Shaping a minibinder for a Marinobacterium CoA-binding protein

A tryptophan on a helix, with a glutamate, a proline and a lysine close by, marks a binding site on a CoA-binding domain-containing protein from an unclassified Marinobacterium. Its partner here is a minibinder of 63 residues. All structures and binding outcomes below are computed predictions, not measurements.

Target sequence: MLDKILNAFRNSKWRGSSFIIVGIDFVEHQLAQALLERGGKIIAFIDDEPWSHKTEMLGAPLRYPSEIEALAQRHDVQAVVTFNQRAELLPDECIQQLSSMNIPTVQMDPNLSLEEQLNTISSTLASYEQK

Starting binder: SYKLSIEAIFALRYIYRSKGGDPRATLEYLKEIYENVELSEEERKQVRKMIKIFEELVEEENQ

The two are predicted to dock like this:
């Protein structure tokens, strides 16, 4: 019974939240898996290499950086997450466009624990809802 | 789209970059692995998918 209650809280925390994740390295996969396990959705992963766009990761398509704004507009995207080492894929122009749509960009420190990364997203979303 | 294992995705990314992001060089290397390296049945399936991906990329460059 306790395991079912705790699992229900875990599985519902991110329900209704959808994300774009920039990069396809281990850190992006790990965060995406955690969001999915907690009821979240991954709209797409972002990568610039052409082979990757013929594959999928965790059930989500891989898309080019140039598609981020269109994906965010077409879907109910809560945030775009990029780790420091892939920040080059998310140029300032794109960040500004996302900001005009009330979609925060989260620059994630890969040295944070998974729980700290999830809390960073939560805090960012809470801050944006106050605007 | 092709369903690769996560290990295959990371391996393919490494191979592609080690070949300078050249689809033809990557395809040639994948075929060499498939023909010359002793692979498990699951590994052979993943490499076949990688080869198909790169055959499509090379064909798209020819158009």
């Amino acid at each position: 019974m306790l395991d079912k209650i705790l699992n229900a809280f875990r599985n519902s925390k991110w329900r209704g939240s959808s994300f774009i994740i920039v990069g396809i390295d281990f850190v992006e996969h790990q965060l995406a898996q955690a969001l999915l396990e907690r009821g979240g959705k991954i709209i797409a992963f972002i990568d610039d290499e052409p082979w990757s766009h013929k594959t999928e990761m965790l059930g989500a398509p891989l898309r080019y950086p140039s598609e981020i704004e269109a994906l965010a507009q077409r879907h109910d995207v809560q945030a775009v997450v990029t780790f420091n080492q892939r920040a080059e894929l998310l140029p300032d122009e794109c960040i500004q466009q996302l900001s005009s749509m009330n979609i925060p960009t989260v620059q994630m420190d890969p040295n944070l624990s998974l729980e700290e990364q999830l809390n960073t997203i939560s805090s960012t979303l809470a801050s944006y809802e106050q605007k | 789209s092709y369903k690769l294992s996560i290990e295959a995705i990371f391996a393919l990314r490494y191979i592609y970059r080690s070949k300078g992001g050249d689809p033809r060089a990557t395809l040639e290397y994948l075929k060499e692995i498939y023909e010359n390296v002793e692979l498990s049945e699951e590994e052979r399936k993943q490499v076949r998918k990688m080869i198909k991906i790169f055959e499509e990329l090379v064909e798209e460059e020819n158009q």

At the outset, binder helices 1 and 3 meet around target W51. Helix 1 also reaches target D25, F26, H29, E49 and M57, helix 3 lies against target K54, and the binder's N-terminal loop runs beside the target strand at T55 and E56. Each step mutates the working design, meaning the best binder so far, and is compared with it.

Step 1. When it comes to R17→N with I53→W, predicted binding gets far worse. Binder R17 forms a salt bridge with target E49, and binder I53 rests against target W51 and K54. The variant cannot be placed reliably on the target. Lost charge pairing or crowding by the bulky indole could be responsible, and both mutations are dropped.

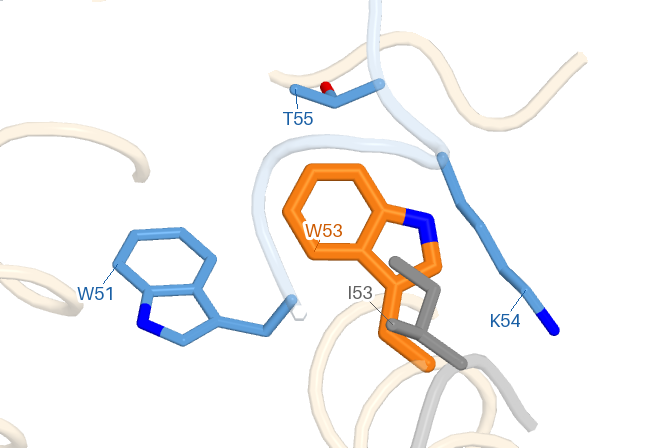
Binder I53→W beside target W51, K54 and T55, with the old side chain gray, the new one orange and target residues blue. In every panel, a dashed line is a polar contact in that particular model; the text goes by what most predictions agree on, which may be fewer bonds.

Step 2. Together, I9→F, F10→L, R17→Q and F54→Y greatly weaken predicted binding. In the working design, I9 and F54 touch target W51, F10 covers target D25 and F26, and R17 pairs with target E49. No dependable bound structure emerges, and the blame cannot be divided among the mutations. The starting binder stays.

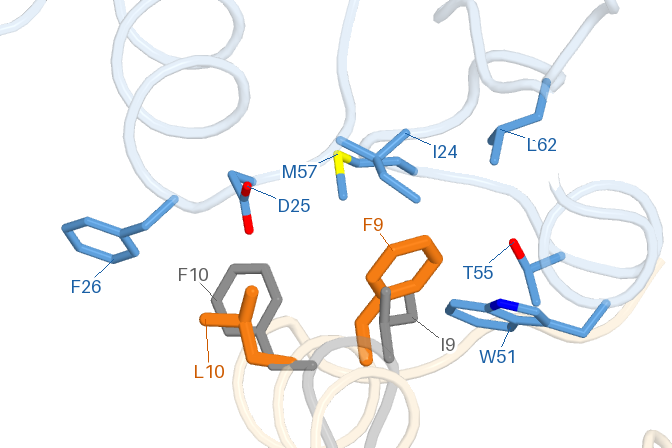
Binder I9→F and F10→L among target I24, D25, F26, W51 and M57.

Step 3. For F54→Y alone, the prediction is weaker binding. Either ring contacts target W51, while binder R13 loses its hydrogen bond to the backbone of target I24. The added hydroxyl may be awkward in a nonpolar setting, though the contacts do not establish this. The binder keeps F54.

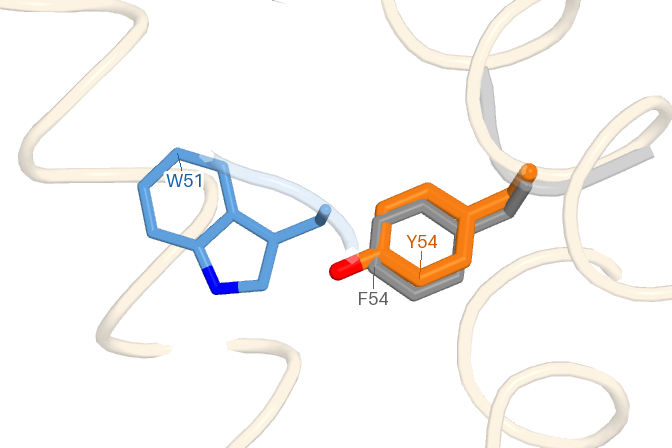
Binder F54→Y next to target W51.

Step 4. With F10→R and F54→T, predicted binding stays about where it was. Binder R10 trades packing on target D25 and F26 for a salt bridge to D25, and binder T54 no longer reaches target W51. Binder L4 gains a backbone hydrogen bond to target E56, and binder I6 and I9 pick up target D25 and I24, respectively, although R13 again loses its hydrogen bond. Gains may offset losses, and the working design is unchanged.

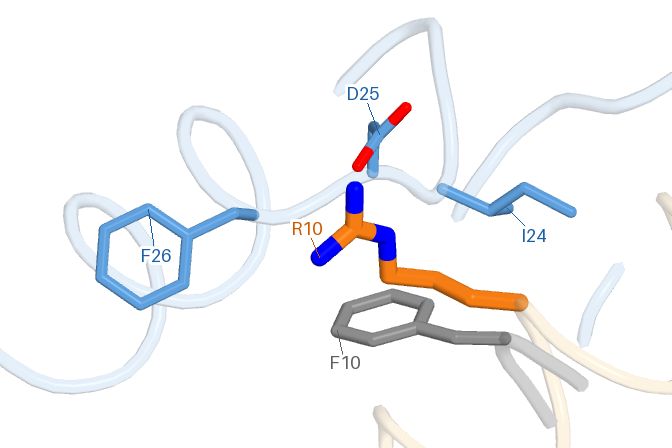
Binder F10→R near target I24, D25 and F26.

Step 5. The combination Y2→F, L12→M, R13→H and Y16→E sharply weakens modelled binding. Binder Y2 originally bonds to the backbone of target K54, and L12, R13 and Y16 line target W51. The new arrangement is uncertain, but histidine probably cannot keep arginine's salt bridge to target D25, and glutamate could repel target E49. The set is discarded.

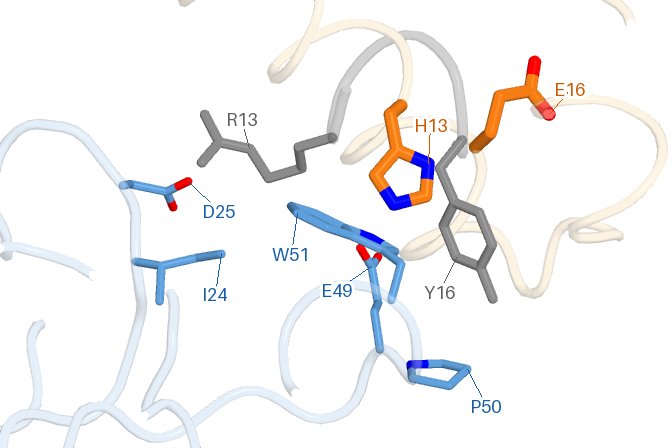
Binder R13→H and Y16→E, overlaid on the working design's pose, with target D25, E49 and W51.

Step 6. For S1→N with I53→F, the predicted result is much weaker binding. Binder S1 touches target T55 and hydrogen-bonds to target E56, while I53 sits against target W51 and K54. The variant has no trustworthy placement and is dropped. As in step 1, an aromatic ring may be too large for binder position 53, but neither step isolates it.

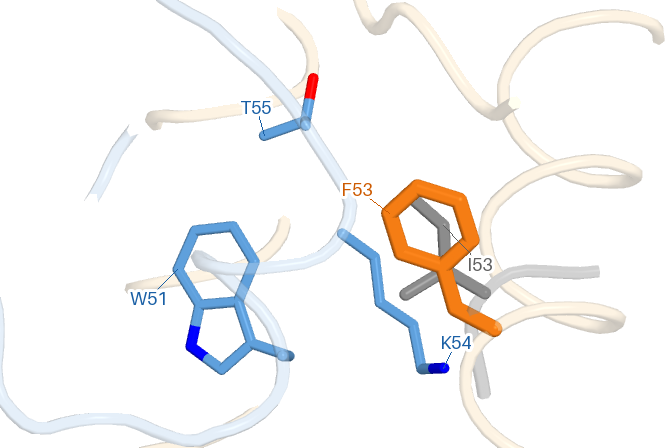
Binder I53→F beside target W51, K54 and T55.

Step 7. Now, when it comes to Y16→M, predicted binding gets worse. The binder's tyrosine spans target E49 and W51, whereas methionine reaches only W51, and the hydrogen bond from binder R13 to target I24 disappears. A broad, rigid ring seems to cover this surface better than a flexible chain, and Y16 stays.

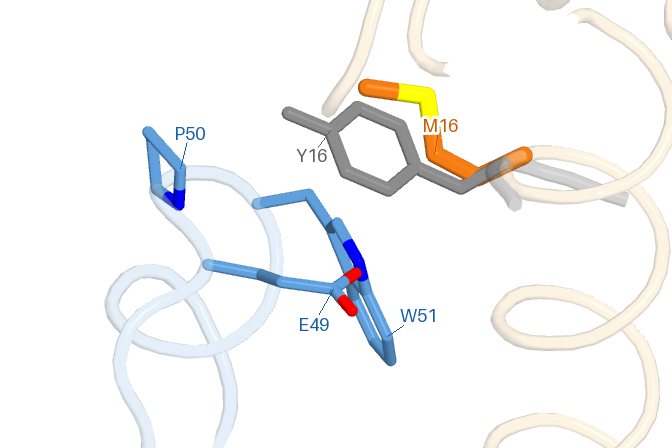
Binder Y16→M with target E49, P50 and W51.

Step 8. Pairing Y16→F with E60→K weakens predicted binding. Binder F16 keeps the contacts with target E49 and W51 and adds P50, but binder K60 gives up the salt bridge to target K54. Reversing the charge beside a lysine is the likelier cause, although the missing hydroxyl may also matter. Neither mutation is kept.

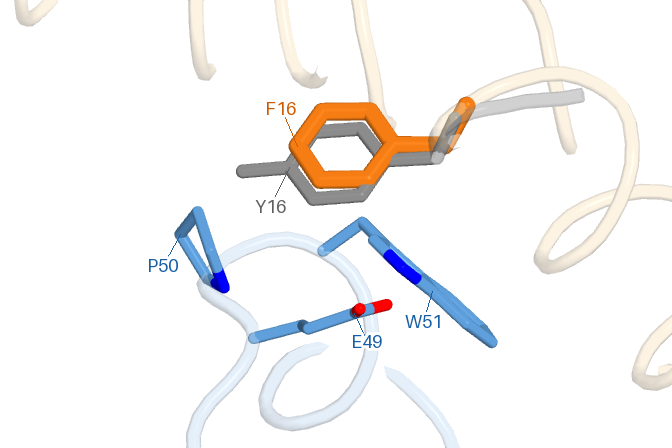
Binder Y16→F with target E49, P50 and W51.

Step 9. For K3→A, the prediction is improved binding. The binder's lysine lies against target E56 without forming a salt bridge, and alanine only grazes it. The contacts do not explain the gain. Binder R13 loses its hydrogen bond to target I24 here too, so that loss alone is a poor explanation for earlier setbacks. A3 enters the working design.

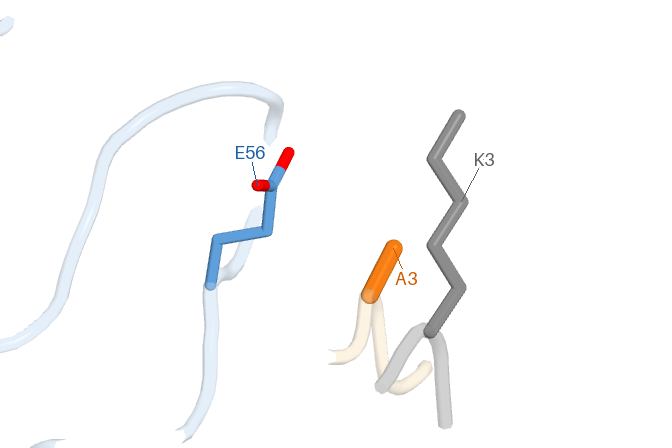
Binder K3→A beside target E56.

Step 10. With A3→H and R13→M, computed binding gets far worse. Binder H3, like alanine, hardly meets target E56. Binder M13 packs against target I24 and W51 but cannot form a salt bridge with D25, and binder R17 switches from target E49 to D25. Binder Y2 also loses a backbone bond to target E56. The rearrangement suggests that packing cannot replace the charge of R13, and the pair is rejected.

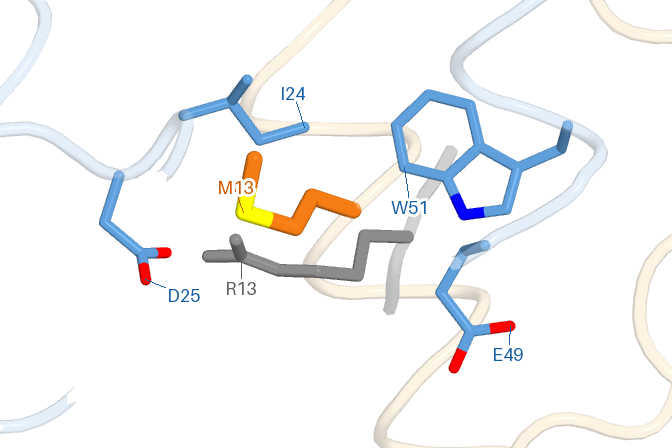
Binder R13→M among target I24, D25, E49 and W51.

Step 11. Combining I6→F with V37→G improves predicted binding. Binder I6 touches target H29 and M57. Phenylalanine holds these and extends to target D25 and F26, which binder F10 releases. Binder position 37 lies in a loop with no lasting target contact, so better filling by the ring is the plausible explanation, though it is not tested alone. Both mutations are carried forward.

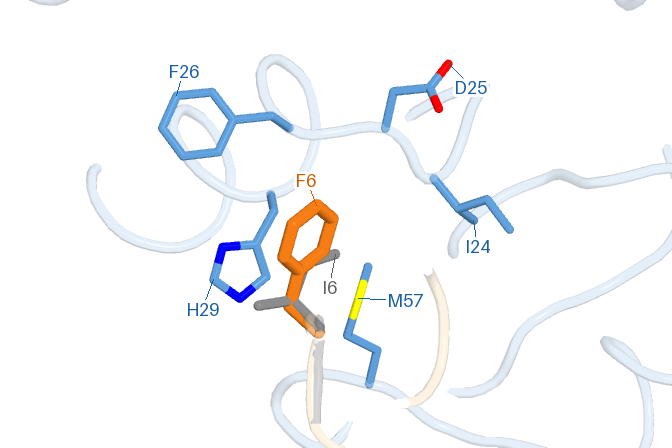
Binder I6→F among target D25, F26, H29 and M57.

Step 12. For binder mutations A3→L, R13→P, Y16→A and E56→A, the prediction is far weaker binding. No reliable complex results. The replacements remove the side chains that form salt bridges with target D25 and K54, along with the ring over target E49 and W51. Proline may also disrupt helix 1, since it lacks a backbone amide hydrogen. None is retained.

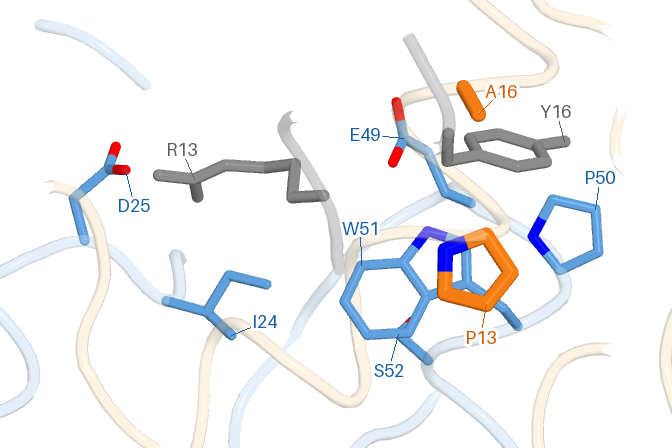
Binder R13→P and Y16→A, overlaid on the working design's pose, with target D25, E49 and W51.

Step 13. When it comes to F54→I, modelled binding gets worse. The binder's phenylalanine rests on target W51, which isoleucine scarcely reaches. Binder Y2 also loses its packing on target K54, and new contacts elsewhere evidently do not compensate. The ring's reach appears useful in this setting, and F54 remains.

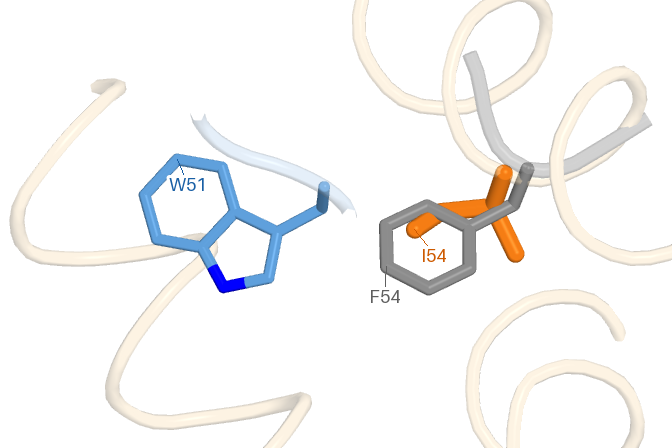
Binder F54→I next to target W51.

Step 14. The binder mutations F6→M, I9→V, E56→F and E60→Q greatly weaken predicted binding. M6 loses target D25 and M57, and the shorter V9 loses target W51. F56 still touches target K54, but neither it nor Q60 can form a salt bridge there. Reduced packing and lost charge pairing may both contribute, and the set is dropped.

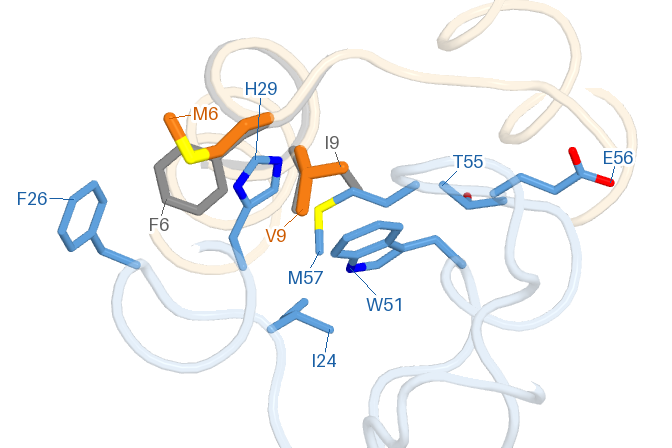
Binder F6→M and I9→V among target I24, F26, H29, W51 and M57.

Step 15. For Y2→F with L57→A, the expected result is weaker binding. Binder F2 preserves the backbone hydrogen bonds to target K54 and E56. Binder L57, however, fits against target P50, W51 and K54, whereas alanine only brushes K54, and binder I53 slips off W51. This points to the missing leucine as the cause. Neither mutation is kept.

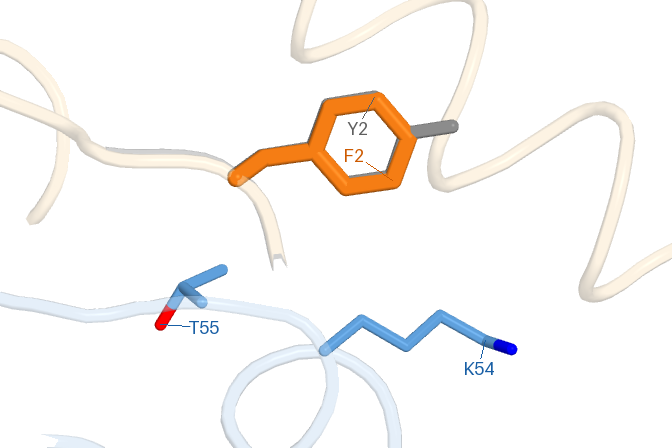
Binder Y2→F beside target K54 and T55.

Step 16. With L4→F, E7→P, L12→I and K52→L, predicted binding gets better. Binder F4 keeps leucine's contact with target T55 and its backbone bond to target E56, and I12 still meets target W51. Binder positions 7 and 52 make no sustained target contact before or after, and Y2 stops packing on target K54. The contacts leave the gain unexplained, though proline might steady the start of helix 1. All four join the working design.

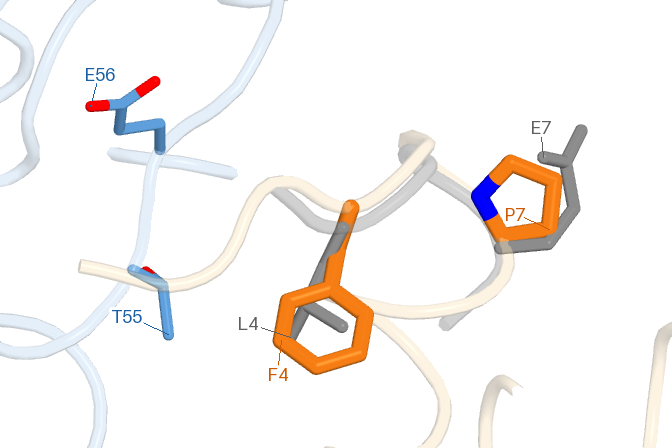
Binder L4→F and E7→P with target T55 and E56.

Step 17. Together, I12→M and R17→L greatly weaken predicted binding. Binder M12 still touches target W51, but L17 loses the salt bridge to target E49 and finds no other partner. A new hydrogen bond from binder Y16 to E49 does not rescue the variant, which is discarded. The arginine seems worthwhile despite the like charge of nearby target R86.

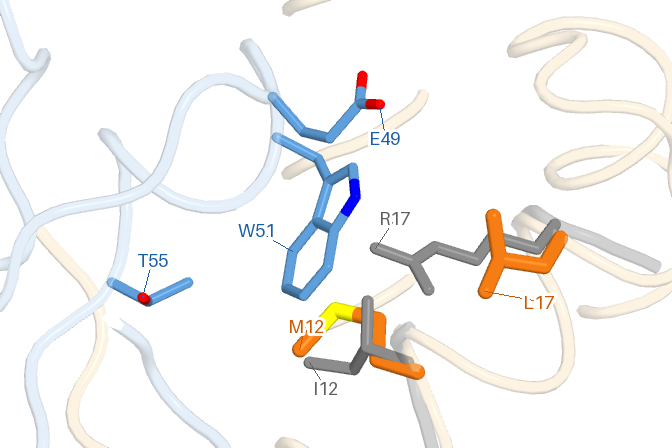
Binder I12→M and R17→L with target E49, W51 and T55.

The best design is that of step 16, carrying K3→A, L4→F, I6→F, E7→P, L12→I, V37→G and K52→L. It is predicted to bind far better than the start, with a confidently modelled interface.

Final binder: SYAFSFPAIFAIRYIYRSKGGDPRATLEYLKEIYENGELSEEERKQVRKMILIFEELVEEENQ

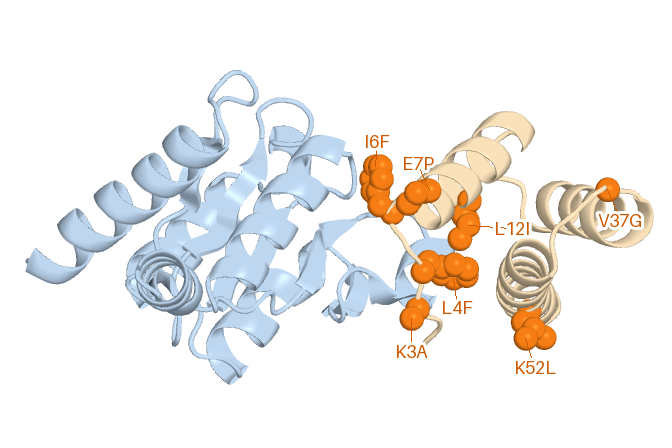
The whole final complex, with the target pale blue, the binder pale orange and side chains that differ from the start as orange spheres.

The predictions favor a fitted, largely nonpolar pocket around target W51, built from aliphatic side chains at binder positions 9, 12, 53 and 57 and aromatic rings at 16 and 54. Complementary charges surround it: binder R13 faces target D25, binder R17 faces target E49, and binder E56 and E60 face target K54. The favored design also lays F6 across target D25, F26, H29 and M57. Its N-terminal loop pairs with the target backbone through positions 2 and 4, with alanine preferred to lysine between them.

Single mutations argue against methionine at binder position 16 and tyrosine or isoleucine at 54, although threonine at 54 is tolerated alongside F10→R. With less certainty, because the mutations come in groups, the predictions also disfavor large rings at binder position 53, shortened side chains at 9 and 57, and removing or reversing the charges that pair with the target.